# Tuning a nanobody against an Rrf2 family transcriptional regulator

The target, a bacterial Rrf2 family transcriptional regulator: MPMHMITEAVNLGIHAMLVLTANPDRRLSTSNIAERLRVSPSHLAKVMQKLARARLVYSMRGTTGGFLLAHPPDEISIARILDAVDPEVRFDSCMLHLPRCKKGHCPVSDLHDSIHKLVRERFEKLTLMDFSENMDELKMPENG

The starting binder, a nanobody numbered sequentially along its chain: EVQLVESGGGLVQAGGSLRLSCVASGIDIADDFLAWYRQPPGNERDWVATIVPVGTYSADSVKGRFTVSRDNAKNTLYLQMNSLEPEDTATYYCWDDENDIWGQGTLVTVSS

Modelled complex:
Amino acid sequence: MPMHMITEAVNLGIHAMLVLTANPDRRLSTSNIAERLRVSPSHLAKVMQKLARARLVYSMRGTTGGFLLAHPPDEISIARILDAVDPEVRFDSCMLHLPRCKKGHCPVSDLHDSIHKLVRERFEKLTLMDFSENMDELKMPENG
Amino acid sequence: EVQLVESGGGLVQAGGSLRLSCVASGIDIADDFLAWYRQPPGNERDWVATIVPVGTYSADSVKGRFTVSRDNAKNTLYLQMNSLEPEDTATYYCWDDENDIWGQGTLVTVSS
């Protein structure tokens, strides 16, 4: 059953942060990150602005621009990224909207709430550092 | 009243050193993203250095010569400038990203 907590924007936010984590000493533009992730620069720009507003990245002013991590990777949980990109996580009380479900007795609603709680708890414990073994593919190419 | 006040600018010979200070009042800068920018005469404002929780970042043009730091007890941001070159001549501004405020600037002139 697909999880509605992981939107395209949230997934993009997580991967953008992983690109920055893989390149800790390099100022990366929206175009640099978008090229690495094979995504639209305009869609990524909206996500990067939300990350900067949440203080997860530093967004440089001026003509050079670019982004840098603001916090150590082991202090940036996936939950912080989710909250920055999609602060209004939707919880349906009942997917069928039947009158009987209003009493909170719906097993589908209880299961949905349990899954959501478990996912949230796991995302609060996962940090960018936990992805360190997968970082090589996200490093930007180097010229000697 | 919230403000940032730079000081420490002046005239210095090439190869010399200066330390700029930026004292904040009306806000606590302890965990803020703080930066130094500079505006050379007749040019746009350029980024110099930033301090954030993970550490510091510097522009390539000043890397190894300039060091940004802060003293949270004094609510002050510093820029230590060594091995100054005439190209470093500019008005230097401190900036607090959290509050989107700038100081008034302090002029640094590096003579040949």

All structures and binding effects described here are computed predictions, and none are measured.

## V52->Y and Y57->H

Problem: How is the binder predicted to fare with V52->Y and Y57->H, both in CDR2?

Solution: Far worse than the parent sequence, which stays. In the parent, V52 rests against target Y58 and A70, while Y57 touches target L68 and hydrogen-bonds to the L69 backbone. The variant has no reliable pose, so crowding by the new tyrosine is only a possibility.

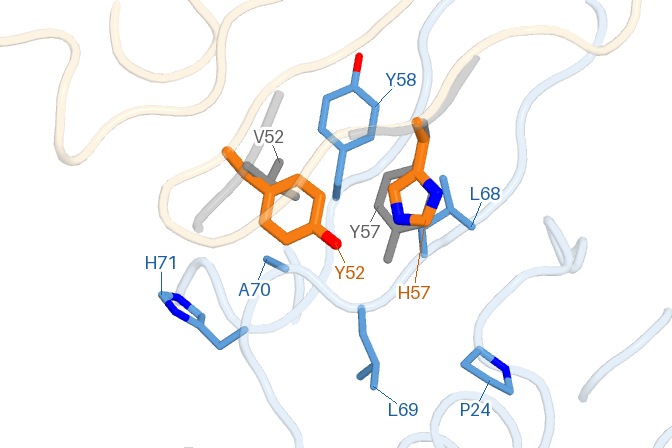
V52->Y and Y57->H laid onto the parent's pose near target Y58, L68 and A70, with old side chains gray, new ones orange and target residues blue. Each close-up shows one of several predicted models, with close polar atoms joined by dashes; a bond that most other predictions lack is treated as absent in the text.

## F33->Y and Y57->N

Problem: Do F33->Y in CDR1 and Y57->N weaken the modelled interaction?

Solution: Yes, greatly, and the parent is kept. Binder F33 lies against target R55, Y58 and A70. Tyrosine adds a hydroxyl there, while asparagine removes the ring beside target L68. With no dependable pose, the cause remains open.

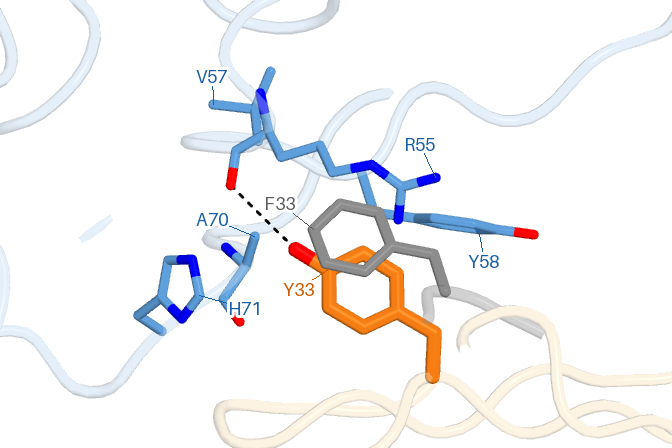
F33->Y beside target R55, Y58 and A70.

## F33->L and Y57->W

Problem: Do F33->L and Y57->W reduce predicted affinity?

Solution: Yes, it drops sharply, so neither is retained. Leucine removes the flat ring facing target Y58, and tryptophan puts a larger one by target L68. Either could spoil the fit, but the model cannot place this variant with confidence.

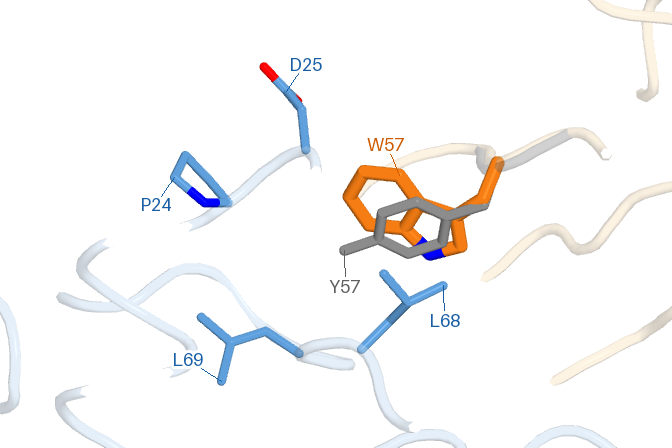
Y57->W laid onto the parent's pose near target P24, L68 and L69.

## D32->S and P53->L

Problem: Is the variant with D32->S in CDR1 and P53->L in CDR2 expected to show enhanced affinity?

Solution: No, it is much diminished, and the parent stays. Binder D32 has no lasting contact with the target, while P53 touches target H71. No trustworthy pose emerges. Proline restricts the backbone, so losing it may loosen CDR2.

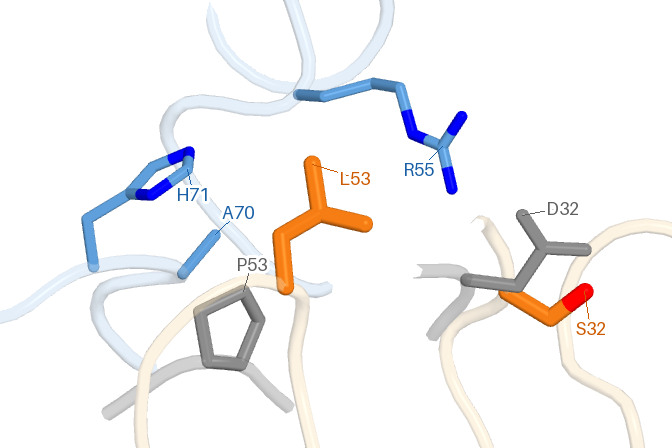
D32->S and P53->L near target R55, A70 and H71.

## F33->L and V54->N

Problem: Do F33->L and V54->N weaken or strengthen predicted binding?

Solution: They weaken it severely and are dropped. Binder V54, in CDR2, shares a backbone hydrogen bond with target A70 and nestles against A70, H71 and P72. Polar asparagine may suit that spot poorly, but the pose is uncertain and the ring at binder position 33 is also gone.

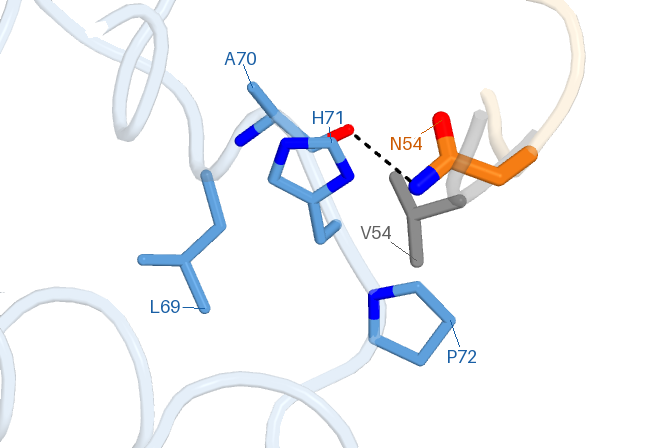
V54->N beside target A70, H71 and P72.

## F33->W and Y57->W

Problem: Would the F33->W, Y57->W variant be expected to bind better or worse than the parent sequence?

Solution: Far worse, so the parent stands. Both rings grow, one facing target R55, Y58 and A70 and the other target L68. Without a credible pose, we cannot tell whether one or both fit badly.

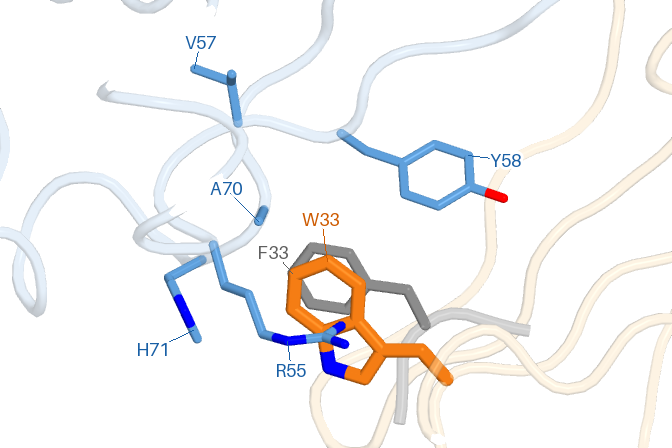
F33->W beside target R55, V57, Y58 and A70.

## F33->W and W95->T

Problem: How is the binder predicted to fare with F33->W and, in CDR3, W95->T?

Solution: Better, and this variant becomes the parent sequence. Binder W33 keeps phenylalanine's contacts and also reaches target V57. Binder W95 lay against target Y58 and R61, whereas T95 makes no consistent contact here.

The wider ring at 33 may cover the target's strand more fully. Since F33->W also appears in the previous variant, its partner matters: Y57->W may be harmful, W95->T helpful, or both.

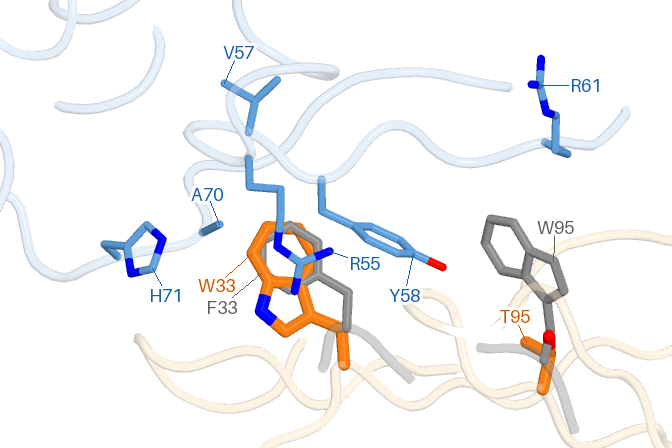
F33->W and W95->T near target R55, V57, Y58 and R61.

## T50->I and V54->A

Problem: Do T50->I and V54->A, both in CDR2, weaken the modelled interaction?

Solution: No, it tightens, and both are carried forward. Binder I50 loses threonine's hydrogen bond to target Y58 but still leans on that residue. A54 keeps the backbone bond to target A70 and touches A70 and H71, though no longer P72. Binder V52 also loses touch with Y58.

The lost contacts do not explain the gain. Perhaps isoleucine offers the aromatic ring a better nonpolar surface, or alanine lets the loop settle.

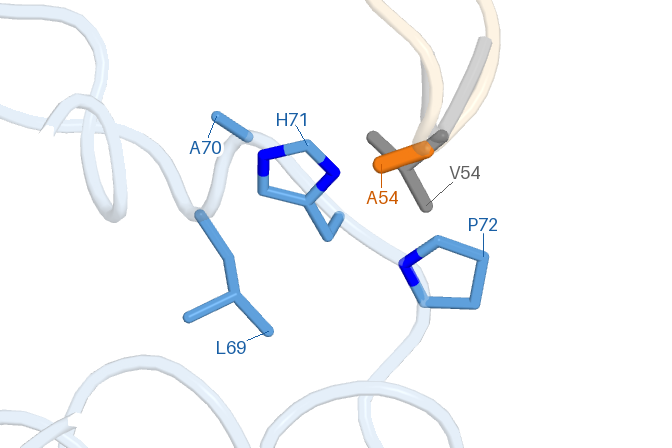
V54->A beside target A70, H71 and P72.

## V52->L and E98->K

Problem: Do V52->L and, in CDR3, E98->K reduce predicted affinity?

Solution: No, it rises, making this the new parent sequence. Binder V52 touched only target A70, whereas L52 spans Y58, L68 and A70. Binder P53 now reaches A70 too. Meanwhile, K98 trades glutamate's salt bridge with target R55 for simple contact, W33 leaves target V57, and Y57 loses its bond to the target L69 backbone.

Leucine's fuller hydrophobic fit plausibly outweighs these losses, although neither change is tested alone.

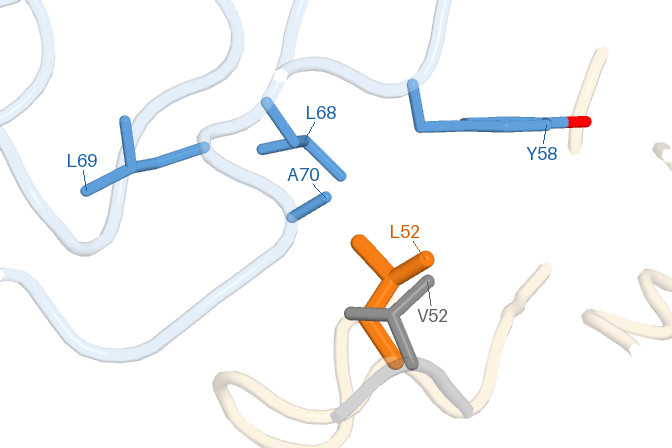
V52->L among target Y58, L68 and A70.

## L52->N and Y57->F

Problem: Is the L52->N, Y57->F variant expected to show enhanced affinity?

Solution: No, it falls steeply, and the parent is kept. The binder adopts a different pose, in which N52 has no stable contact and F57 touches target D25 as well as L68. A polar amide probably cannot replace leucine against target Y58, L68 and A70.

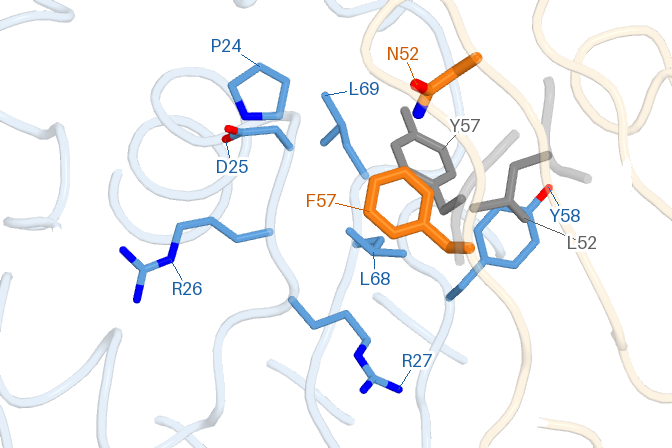
L52->N and Y57->F near target D25, Y58 and L68.

## L52->W and T95->S

Problem: Do L52->W and T95->S weaken or strengthen predicted binding?

Solution: They weaken it greatly and are discarded. In the current parent, binder T95 hydrogen-bonds to target R61, which serine could in principle also do. Tryptophan, like tyrosine earlier, may be too bulky at 52, but there is no reliable pose to check.

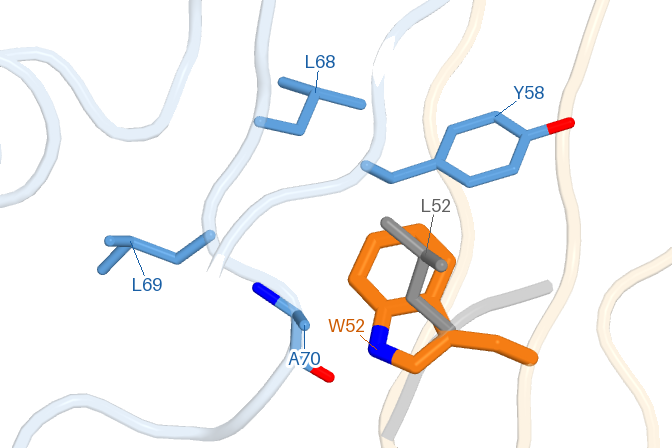
L52->W beside target Y58, L68 and A70.

## Y57->V and T95->I

Problem: Would the Y57->V, T95->I variant be expected to bind better or worse than the parent sequence?

Solution: Worse, so the parent stays. Binder V57 still touches target L68, but I95 has no hydroxyl to bond with target R61 and only grazes it. Binder D46 loses its salt bridge to target R27, while W47 and K98 part from target L68 and R55. New contacts from binder W33 and I50 to target V57 and M60 apparently do not compensate.

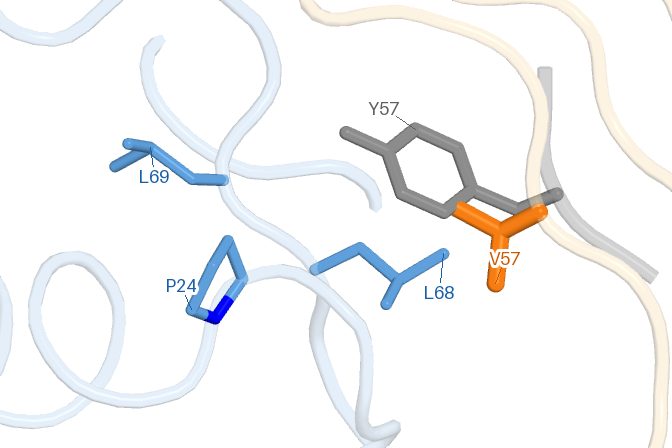
Y57->V near target P24, L68 and L69.

## P53->L and K98->Q

Problem: How is the binder predicted to fare with P53->L and K98->Q?

Solution: Worse, and neither is kept. Binder L53 still touches target H71 and forms a backbone hydrogen bond with A70. Q98 moves from target R55 to Y58 and the S59 backbone. Binder W47 gains a hydrogen bond to target Y58, but Y37 loses its own, and D46 loses target R27 and T64. These framework losses may outweigh the new bonds.

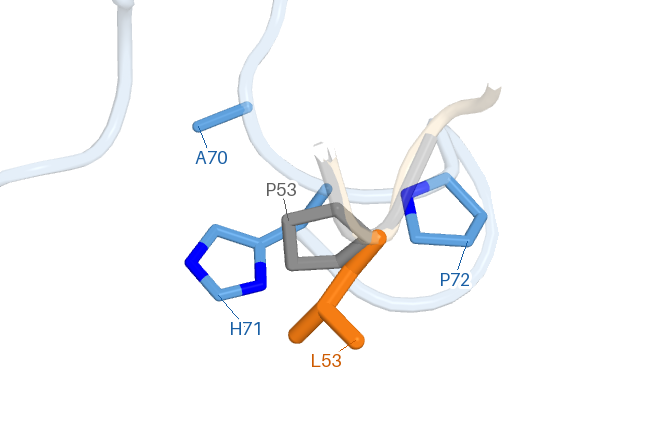
P53->L beside target A70, H71 and P72.

## W33->Y and A54->L

Problem: Do W33->Y and A54->L weaken the modelled interaction?

Solution: Yes, substantially, and the parent remains. Binder Y33 adds hydrogen bonds to target H71 and the R55 backbone. L54 keeps the backbone bond to target A70 and reaches L69 and P72. Yet binder Y37 loses its bond to target Y58, and D46 exchanges target R27 and T64 for T63. The local gains may come at the cost of shifting the framework.

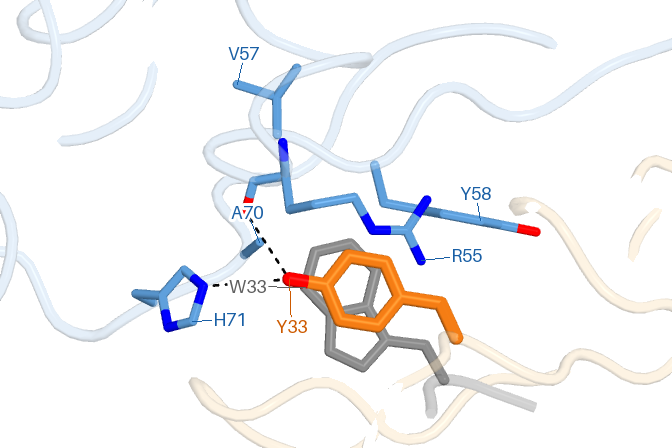
W33->Y beside target R55, Y58, A70 and H71.

## W33->H and I50->E

Problem: Do W33->H and I50->E reduce predicted affinity?

Solution: Yes, drastically, so both are dropped. In the parent, both positions press against target Y58. A smaller polar ring and a charged carboxylate probably suit that surface poorly, though the variant yields no dependable pose.

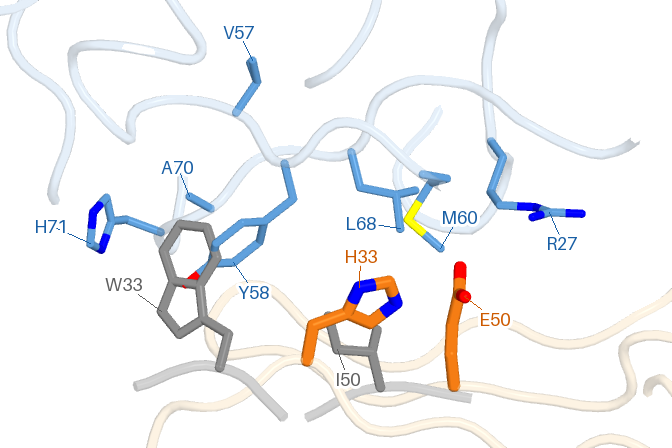
W33->H and I50->E near target Y58, M60 and A70.

## D32->V and Y57->I

Problem: Is the D32->V, Y57->I variant expected to show enhanced affinity?

Solution: No, it is far lower, and the parent is retained. Binder D32 only brushed target R55, V32 makes no lasting contact, and I57 still touches target L68. These small differences explain little. Farther away, binder D97 loses its salt bridge to target R55 and hydrogen-bonds to Y58 and R61 instead, while Y37 loses its bond to target Y58.

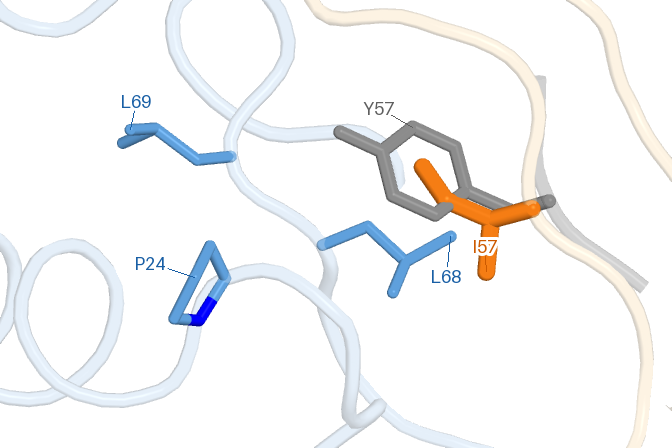
Y57->I near target P24, L68 and L69.

## The resulting design

The best design carries F33->W, T50->I, V52->L, V54->A, W95->T and E98->K. It is predicted to bind far better than the starting nanobody, with a confidently modelled interface.

Its sequence: EVQLVESGGGLVQAGGSLRLSCVASGIDIADDWLAWYRQPPGNERDWVAIILPAGTYSADSVKGRFTVSRDNAKNTLYLQMNSLEPEDTATYYCTDDKNDIWGQGTLVTVSS

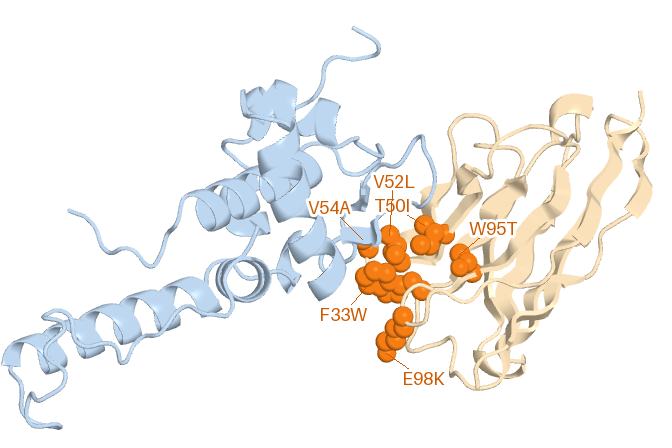
The whole final complex, with the target pale blue, the binder pale orange and side chains that differ from the start as orange spheres.

## What this target wants

The predictions favor nonpolar cover for target Y58, L68 and A70: tryptophan at binder position 33, isoleucine at 50 and leucine at 52. Next to these, they favor P53 and a small A54, whose backbone bonds to target A70. Binder Y57 is best left against target L68, since every variant replacing it does worse.

Around this patch, the predictions favor polar and acidic partners for the target's arginines. Binder D46 pairs with target R27, D97 with R55 and D100 with R61, while T95 hydrogen-bonds to R61. In the framework, binder Y37 bonds to target Y58 and the R61 backbone, and W47 covers target R27, M60 and L68.

They disfavor large rings or asparagine at binder position 52, smaller residues at 33, a charge at 50, and new contacts gained at the framework's expense. Because every variant combines two changes, each single-position preference remains an inference.